A glutamate sits just where the last strand of this target runs out into a loop. It closes an acidic stretch of the large ribosomal subunit protein uL30 from Thermotoga neapolitana, and the binder facing it is a nanobody. All structures here come from modelling, and their effects on binding are predictions, with nothing measured.

The target: MPKKLKIKLVKSPIGYPWDQKDTVKRLGLRRMNQVVIKDDCPQIRGMIRKVRHLVEVEEVEEGGNEA

The starting nanobody: QVQLVESGGGLVQPGGSLRLSCAASGSIYSHNGRGWYRQAPGKQRELVAHINSGGRTKYADSVKGRFTISRDNAKNTVYLQMNSLKPEDTAVYYCNEYYSYRIIRTGIIGVLYDSWGQGTQVTVSS

In silico complex, binder last:
């Protein structure tokens, strides 16, 4: 049941304030269309809110293709 | 992203033993699944052993009772202990790491990565 967040960088942080660029970096997003999986917690949600215009987010469960 | 390095292969006589190791670098997800596959000349790659994130194992029928897969999460390493080796076990053995997820909203299965090592040769011969 532990829900995670799938976060995809869909818009370039170039041309945006440094704090938004830093937030993208701290989320682990280093290139366009990169996807990361993060815990669903207030800290991560806060980071997403700061860069909501740069990312797409989905709620996911880990696994689903394991035997 | 994730890089896998196999080691421990070699030449061994029938009835002998080998232990393969697969060290992963760049993997930060503890929920990945890991396995060993093998490919003999002229044959398709086949599953040998798999261990999931919860430690459940699965083996090909041809290796049950002889091979044991295990993992050391602190070292990010998976092992394949191969006992009672037969000439039929001769193949290139590949390590695999696979991370998947299900989107809760849609039920769609996604794959974050599916990584393979370069392989290690195991030869069982007199």
């Amino acid at each position: 049941m532990p829900k995670k967040l799938k976060i995809k960088l869909v818009k370039s942080p170039i041309g945006y304030p440094w704090d938004q660029k830093d937030t993208v970096k701290r989320l682990g997003l280093r290139r366009m269309n990169q996807v990361v999986i993060k815990d669903d917690c207030p800290q991560i949600r806060g980071m997403i809110r700061k860069v909501r215009h740069l990312v797409e987010v989905e709620e996911v469960e880990e696994g689903g293709n394991e035997a | 992203q994730v890089q896998l390095v196999e080691s421990g292969g070699g030449l061994v006589q029938p009835g002998g033993s080998l232990r393969l190791s697969c060290a992963a670098s760049g993997s930060i997800y503890s929920h990945n699944g890991r396995g060993w596959y093998r490919q003999a000349p002229g044959k398709q790659r086949e599953l040998v052993a798999h261990i999931n994130s919860g430690g459940r194992t699965k083996y090909a029928d041809s290796v049950k009772g002889r091979f044991t897969i295990s993992r050391d999460n602190a070292k990010n390493t998976v092992y394949l202990q191969m006992n009672s080796l037969k000439p039929e076990d001769t193949a290139v053995y590949y390590c695999n790491e696979y991370y998947s997820y299900r989107i809760i909203r849609t039920g769609i299965i996604g794959v974050l990565y599916d990584s393979w090592g370069q392989g290690t040769q195991v030869t069982v011969s007199s």

Numbering is sequential along each chain, with no antibody scheme. That glutamate is the target's E62, touched by the binder's H31 and Y99. The nanobody's CDR3 loop runs alongside target residues E58 to G63, pairing backbone to backbone. Each mutant is made from the running best and compared with it, beginning with the starting design.

Changing I to R at position 109 and L to R at position 112, both in CDR3, gives a mutant predicted to bind worse. I109 rests on the target's G64, whereas R109 only grazes N65. R112 keeps the leucine's contact with target V35 and adds I37, but the binder's Y29 and Y98 lose their packing and Y99 its hydrogen bond. Charged residues may suit these uncharged surfaces poorly, though neither mutation is isolated.

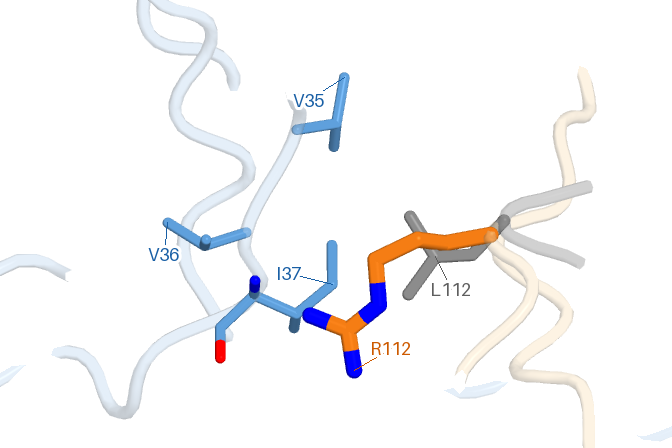
L to R at position 112 near target V35, V36 and I37, with the old side chain gray, the new one orange and the target blue. The close-ups each come from a single predicted structure, whose polar contacts are dashed; the discussion ignores those that don't recur across predictions.

Y to S at position 101, in CDR3, is predicted to be severely damaging. The tyrosine lies against the target's K6 and V60, and its backbone bonds to G63. With serine, the nanobody has no reliable modelled position, probably because so small a residue cannot cover that surface.

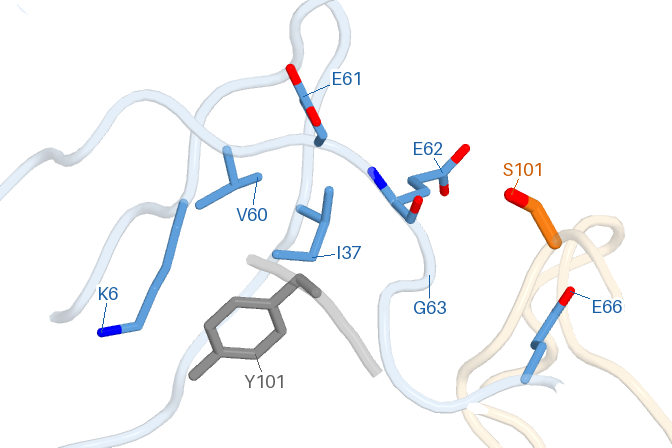
Y to S at position 101, overlaid on the earlier pose near target K6, V60 and G63.

Nearby in CDR3, Y to N at position 99 underperforms badly in silico. Y99 leans on the target's I37 and E62 and hydrogen-bonds to the glutamate. Asparagine holds no lasting contact, and the binder's Y29, Y98 and Y101 lose interactions too. The broad ring seems to steady its surroundings.

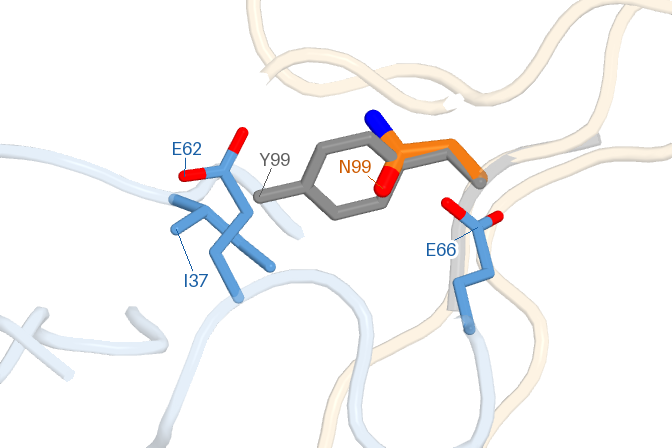
Y to N at position 99, beside target I37 and E62.

With L to P at position 112, the nanobody is predicted to bind far worse. Leucine offers a nonpolar partner for the target's V35, and the proline mutant finds no convincing pose. Proline restricts the backbone, so the loop's shape may suffer along with that contact.

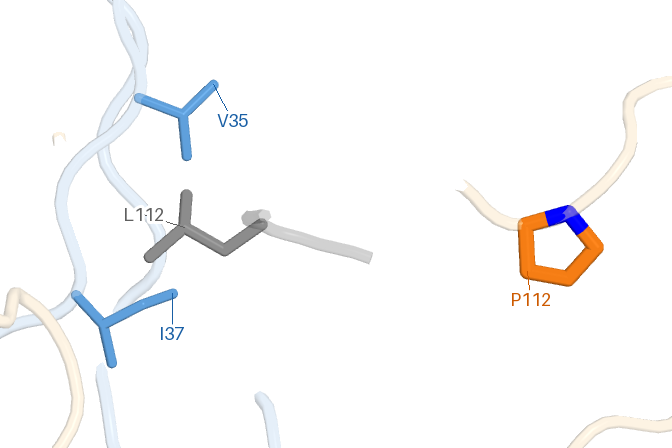
L to P at position 112, overlaid on the earlier pose near target V35 and I37.

Two CDR3 mutations, Y to F at position 99 and R to K at position 102, are together predicted to be damaging. Phenylalanine still covers the target's I37 and E62 but has no hydroxyl to bond with. Lysine keeps the backbone bonds to target E61 and G63, yet drops arginine's salt bridge to E61. Either loss could matter, as could the packing lost at binder Y29 and Y98.

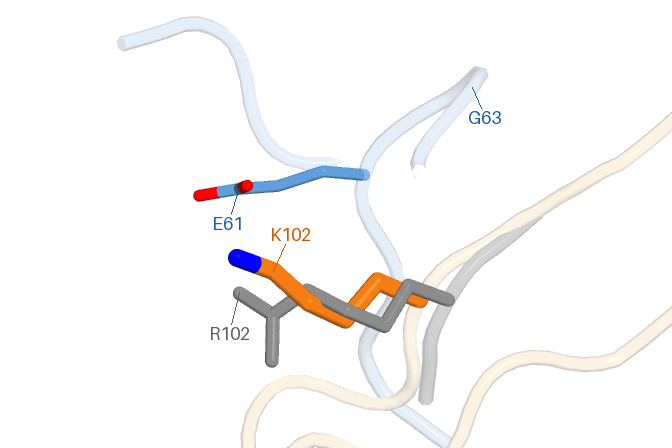
R to K at position 102, beside target E61 and G63.

Y to N at position 101 is predicted to bind much worse. No dependable pose emerges. Asparagine is larger than serine, but a short polar amide is probably still a poor substitute for a ring against the target's K6 and V60.

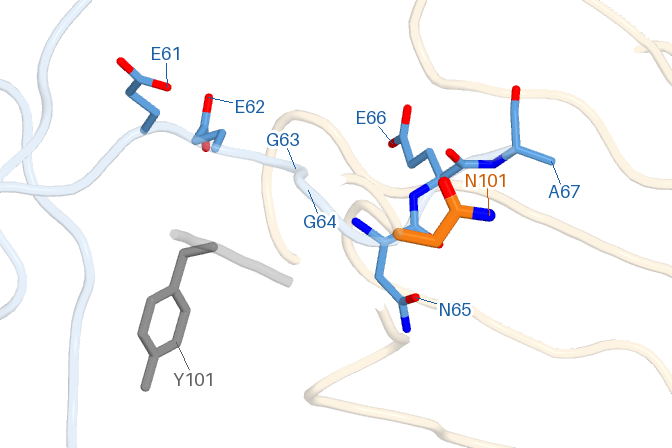
Y to N at position 101, overlaid on the earlier pose near target E61 to A67.

Further along CDR3, I to M at position 104 is predicted to be tolerated, with little change either way. Methionine, flexible and nonpolar, reproduces isoleucine's packing against the target's K3, E59, V60 and E61, and the backbone bond to E59 remains. The running best keeps its isoleucine.

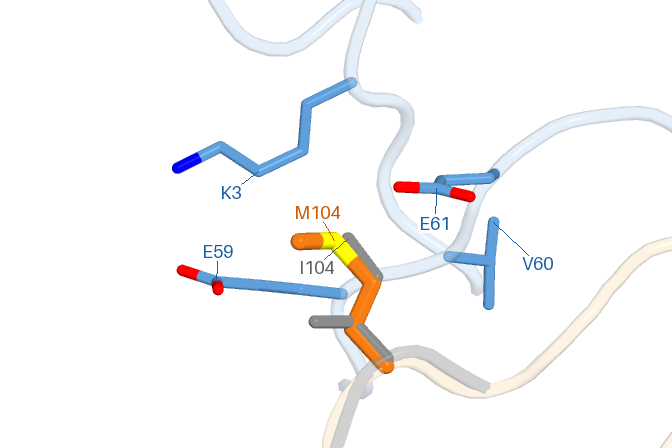
I to M at position 104, among target K3, E59, V60 and E61.

Combining Y to Q at position 101 with I to A at position 109 underperforms heavily in silico. The mutations remove the ring that meets target K6 and V60 and trim the side chain on G64, and the nanobody cannot be placed with confidence. The earlier single mutants suggest that losing Y101 could be enough.

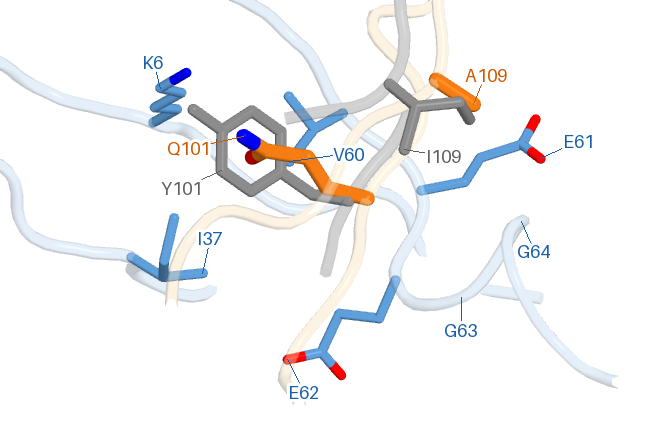
Y to Q at position 101 and I to A at position 109, near target K6, V60 and G64.

I to H at position 104 is predicted to bind about as well as the running best. Histidine keeps the packing and backbone bond with target E59 but lets go of K3, V60 and E61, while the binder's Y101 and I109 also shed contacts. Backbone pairing may count for more here than the side chain. The mutation is not kept.

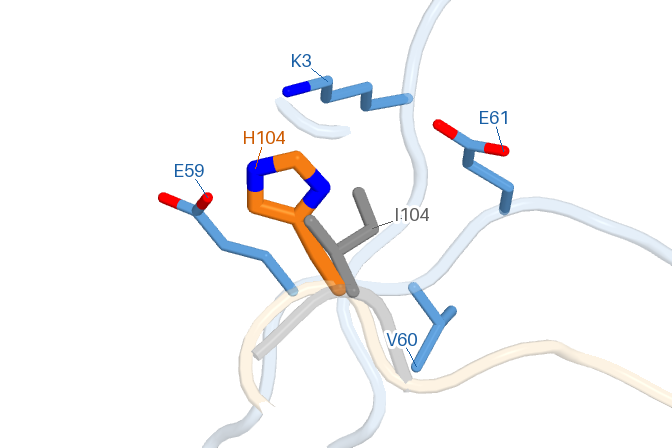
I to H at position 104, among target K3, E59, V60 and E61.

G to P at position 33, in CDR1, together with Y to K at position 101, is predicted to be highly damaging. G33 has no stable contact to lose, though proline could strain its loop. Lysine would put a positive charge near the target's K6 in place of the ring. The pose is too uncertain to check either idea.

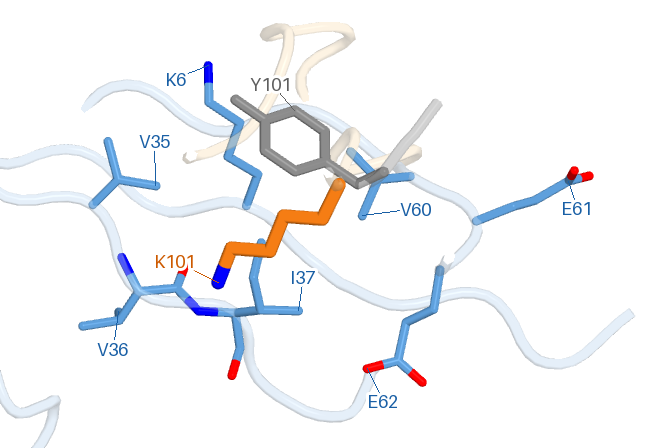
Y to K at position 101, overlaid on the earlier pose near target K6 and V60.

Also in CDR1, Y to D at position 29 underperforms in silico. The tyrosine touches the target's I37, and aspartate, short and charged, does not stay in contact with that hydrophobic residue.

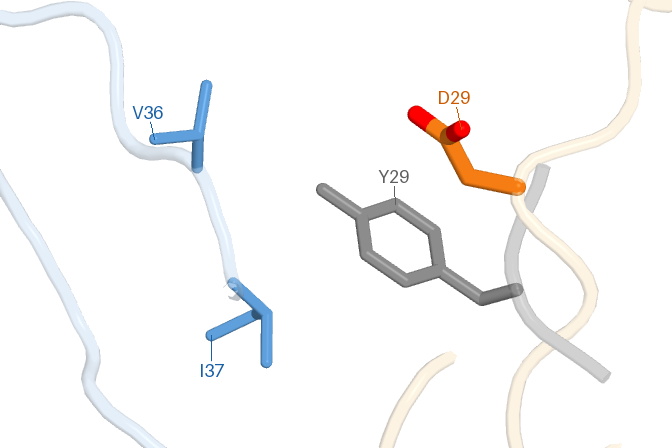
Y to D at position 29, near target V36 and I37.

Y to P at position 29 is predicted to bind worse. Proline also misses the target's I37, and the binder's Y98 leaves N65, although R102 gains packing on E61. Since a charged and a nonpolar replacement both lose I37, the tyrosine's reach is probably what counts.

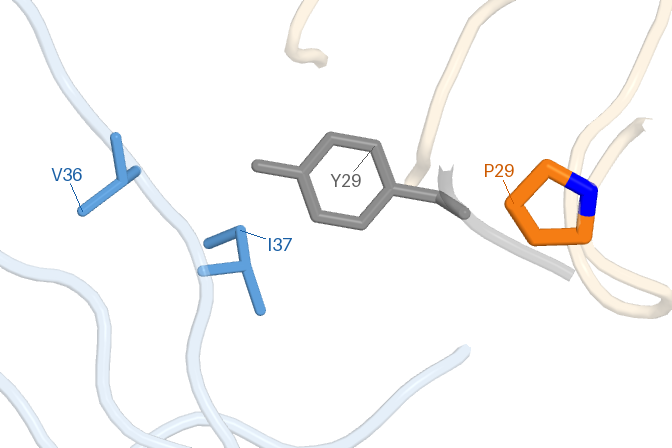
Y to P at position 29, near target V36 and I37.

The prediction for G to R at position 33 is that it is tolerated, with no clear gain. Where glycine makes no lasting contact, arginine brushes the target's E66 without forming a salt bridge. The binder's Y98 meanwhile loses N65. Glycine stays.

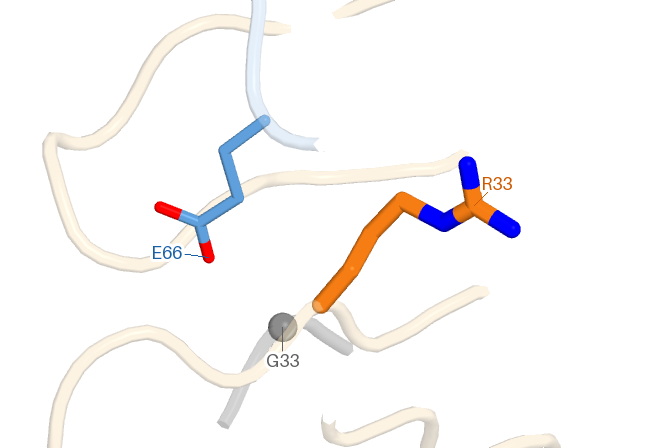
G to R at position 33, near target E66.

H to D at position 31, in CDR1, with S to Q at position 100, in CDR3, outperforms the running best in silico. Aspartate gives up histidine's hydrogen bond to target E62 and sits close to its like charge, but gains a salt bridge to K4 and a backbone bond to N65. Q100, like serine, pairs with G63 and bonds to N65. The binder's Y99 loses E62, and Y101 its bond to G63. The salt bridge plausibly outweighs these costs, though the mutations are not tested apart. Both carry forward in the new running best.

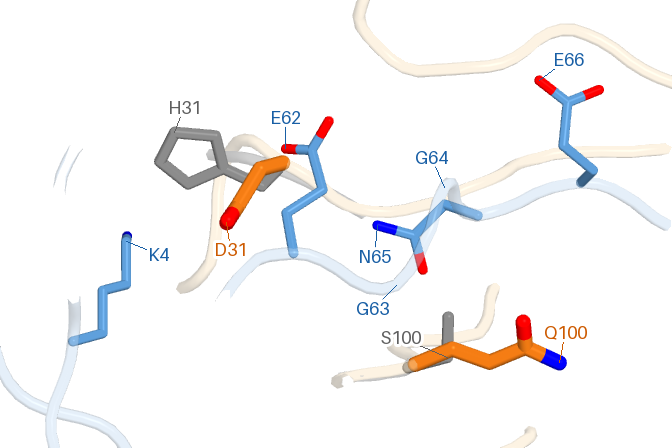
H to D at position 31 and S to Q at position 100, near target K4, E62, G63 and N65.

Y to D at position 98, in CDR3, is predicted to be advantageous. In the running best, Y98 lies against the target's N65 and E66 and hydrogen-bonds to the backbone from N65 to A67. Aspartate does none of this. Instead CDR2 makes new contacts, N52 and S53 with target E62 and R56 with N65, and the binder's D31 no longer crowds E62. Removing the ring may let the target's tail settle differently. D98 joins the running best.

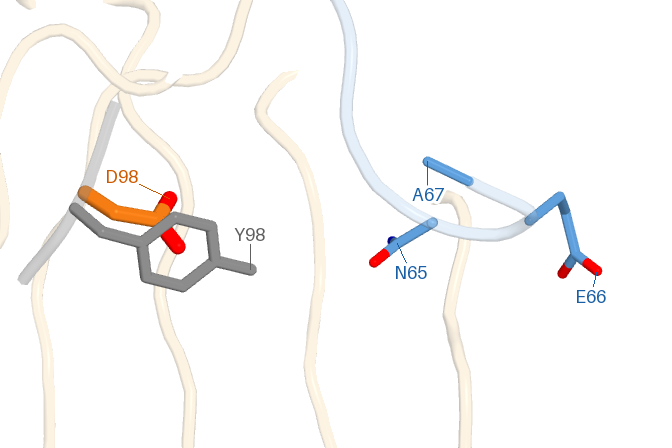
Y to D at position 98, near target N65, E66 and A67.

In CDR3, I to Y at position 104 plus R to N at position 105 is predicted to bind far worse. Tyrosine keeps target E59 but trades K3, V60 and E61 for P2. Neutral asparagine loses arginine's salt bridge to E58. Given the earlier tolerance at position 104, the salt bridge is the likelier cause, although tyrosine's bulk could contribute.

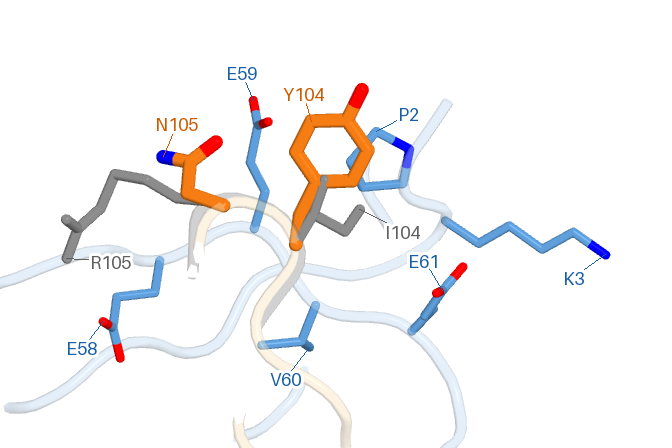
I to Y at position 104 and R to N at position 105, near target P2, E58 and E59.

The CDR2 pair of H to N at position 50 and I to H at position 51 underperforms in silico. H50 hydrogen-bonds to the target's N65 and rests against it, while N50 touches A67 instead. Position 51 loses its faint contact with N65, and the recently gained contacts of binder N52, S53 and R56 disappear. The pair appears to unsettle CDR2's hold on the tail.

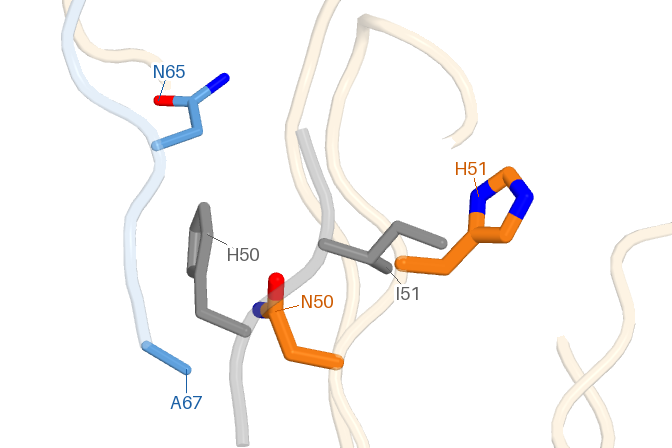
H to N at position 50 and I to H at position 51, near target N65 and A67.

R to E at position 56, in CDR2, with Y to E at position 101, is predicted to be very damaging. R56 holds the target's N65, and Y101 covers K6 and V60. The mutant has no trustworthy pose. Extra negative charge may be unwelcome beside this acidic stretch, but the missing ring alone could explain the result.

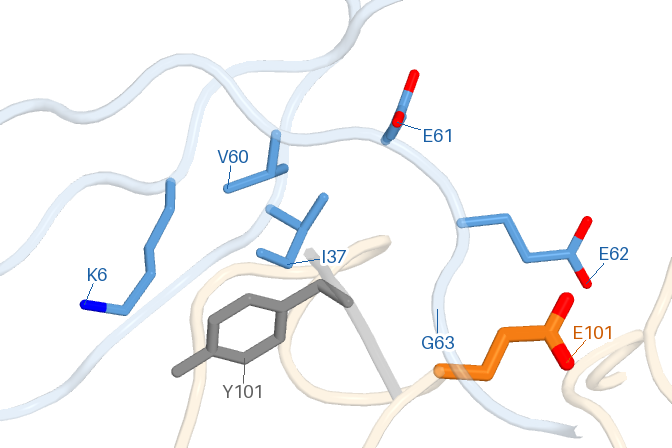
Y to E at position 101, overlaid on the earlier pose near target K6, V60 and E62.

The best design overall carries H to D at position 31, Y to D at position 98 and S to Q at position 100. It is predicted to bind better than the start, with moderate confidence in the modelled interface.

The final nanobody: QVQLVESGGGLVQPGGSLRLSCAASGSIYSDNGRGWYRQAPGKQRELVAHINSGGRTKYADSVKGRFTISRDNAKNTVYLQMNSLKPEDTAVYYCNEDYQYRIIRTGIIGVLYDSWGQGTQVTVSS

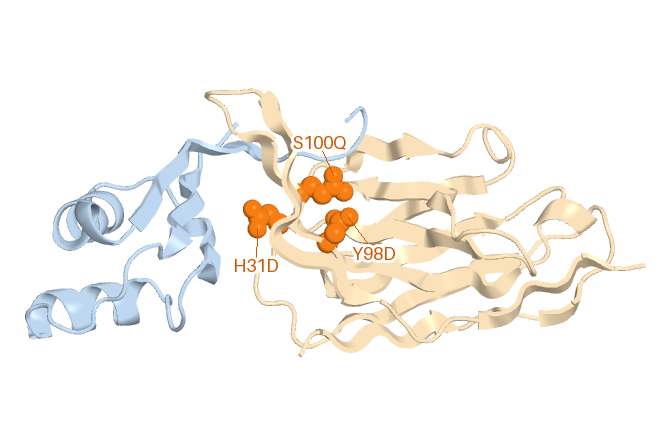
The whole final complex, with the target pale blue, the binder pale orange and the changed side chains as orange spheres.

For this target, the predictions favor a CDR3 that pairs its backbone with E59, E61 and G63 and lays large side chains on the nearby hydrophobic residues. On the binder, that means tyrosine at position 101 over target K6 and V60, aromatic rings at 99 and 29 against I37, and leucine at 112 on V35. Position 104 is more forgiving, accepting methionine or histidine.

Charge seems most useful with a specific partner, as with the binder's R102 and R105 facing target E61 and E58, and D31 facing K4, though none is tested alone. The predictions also favor aspartate over tyrosine at position 98, with CDR2's polar residues meeting target E62 and N65. They disfavor trading the rings at 29, 99 or 101 for small or polar residues, putting proline at 29 or 112, and counting on extra arginines simply because the site is acidic.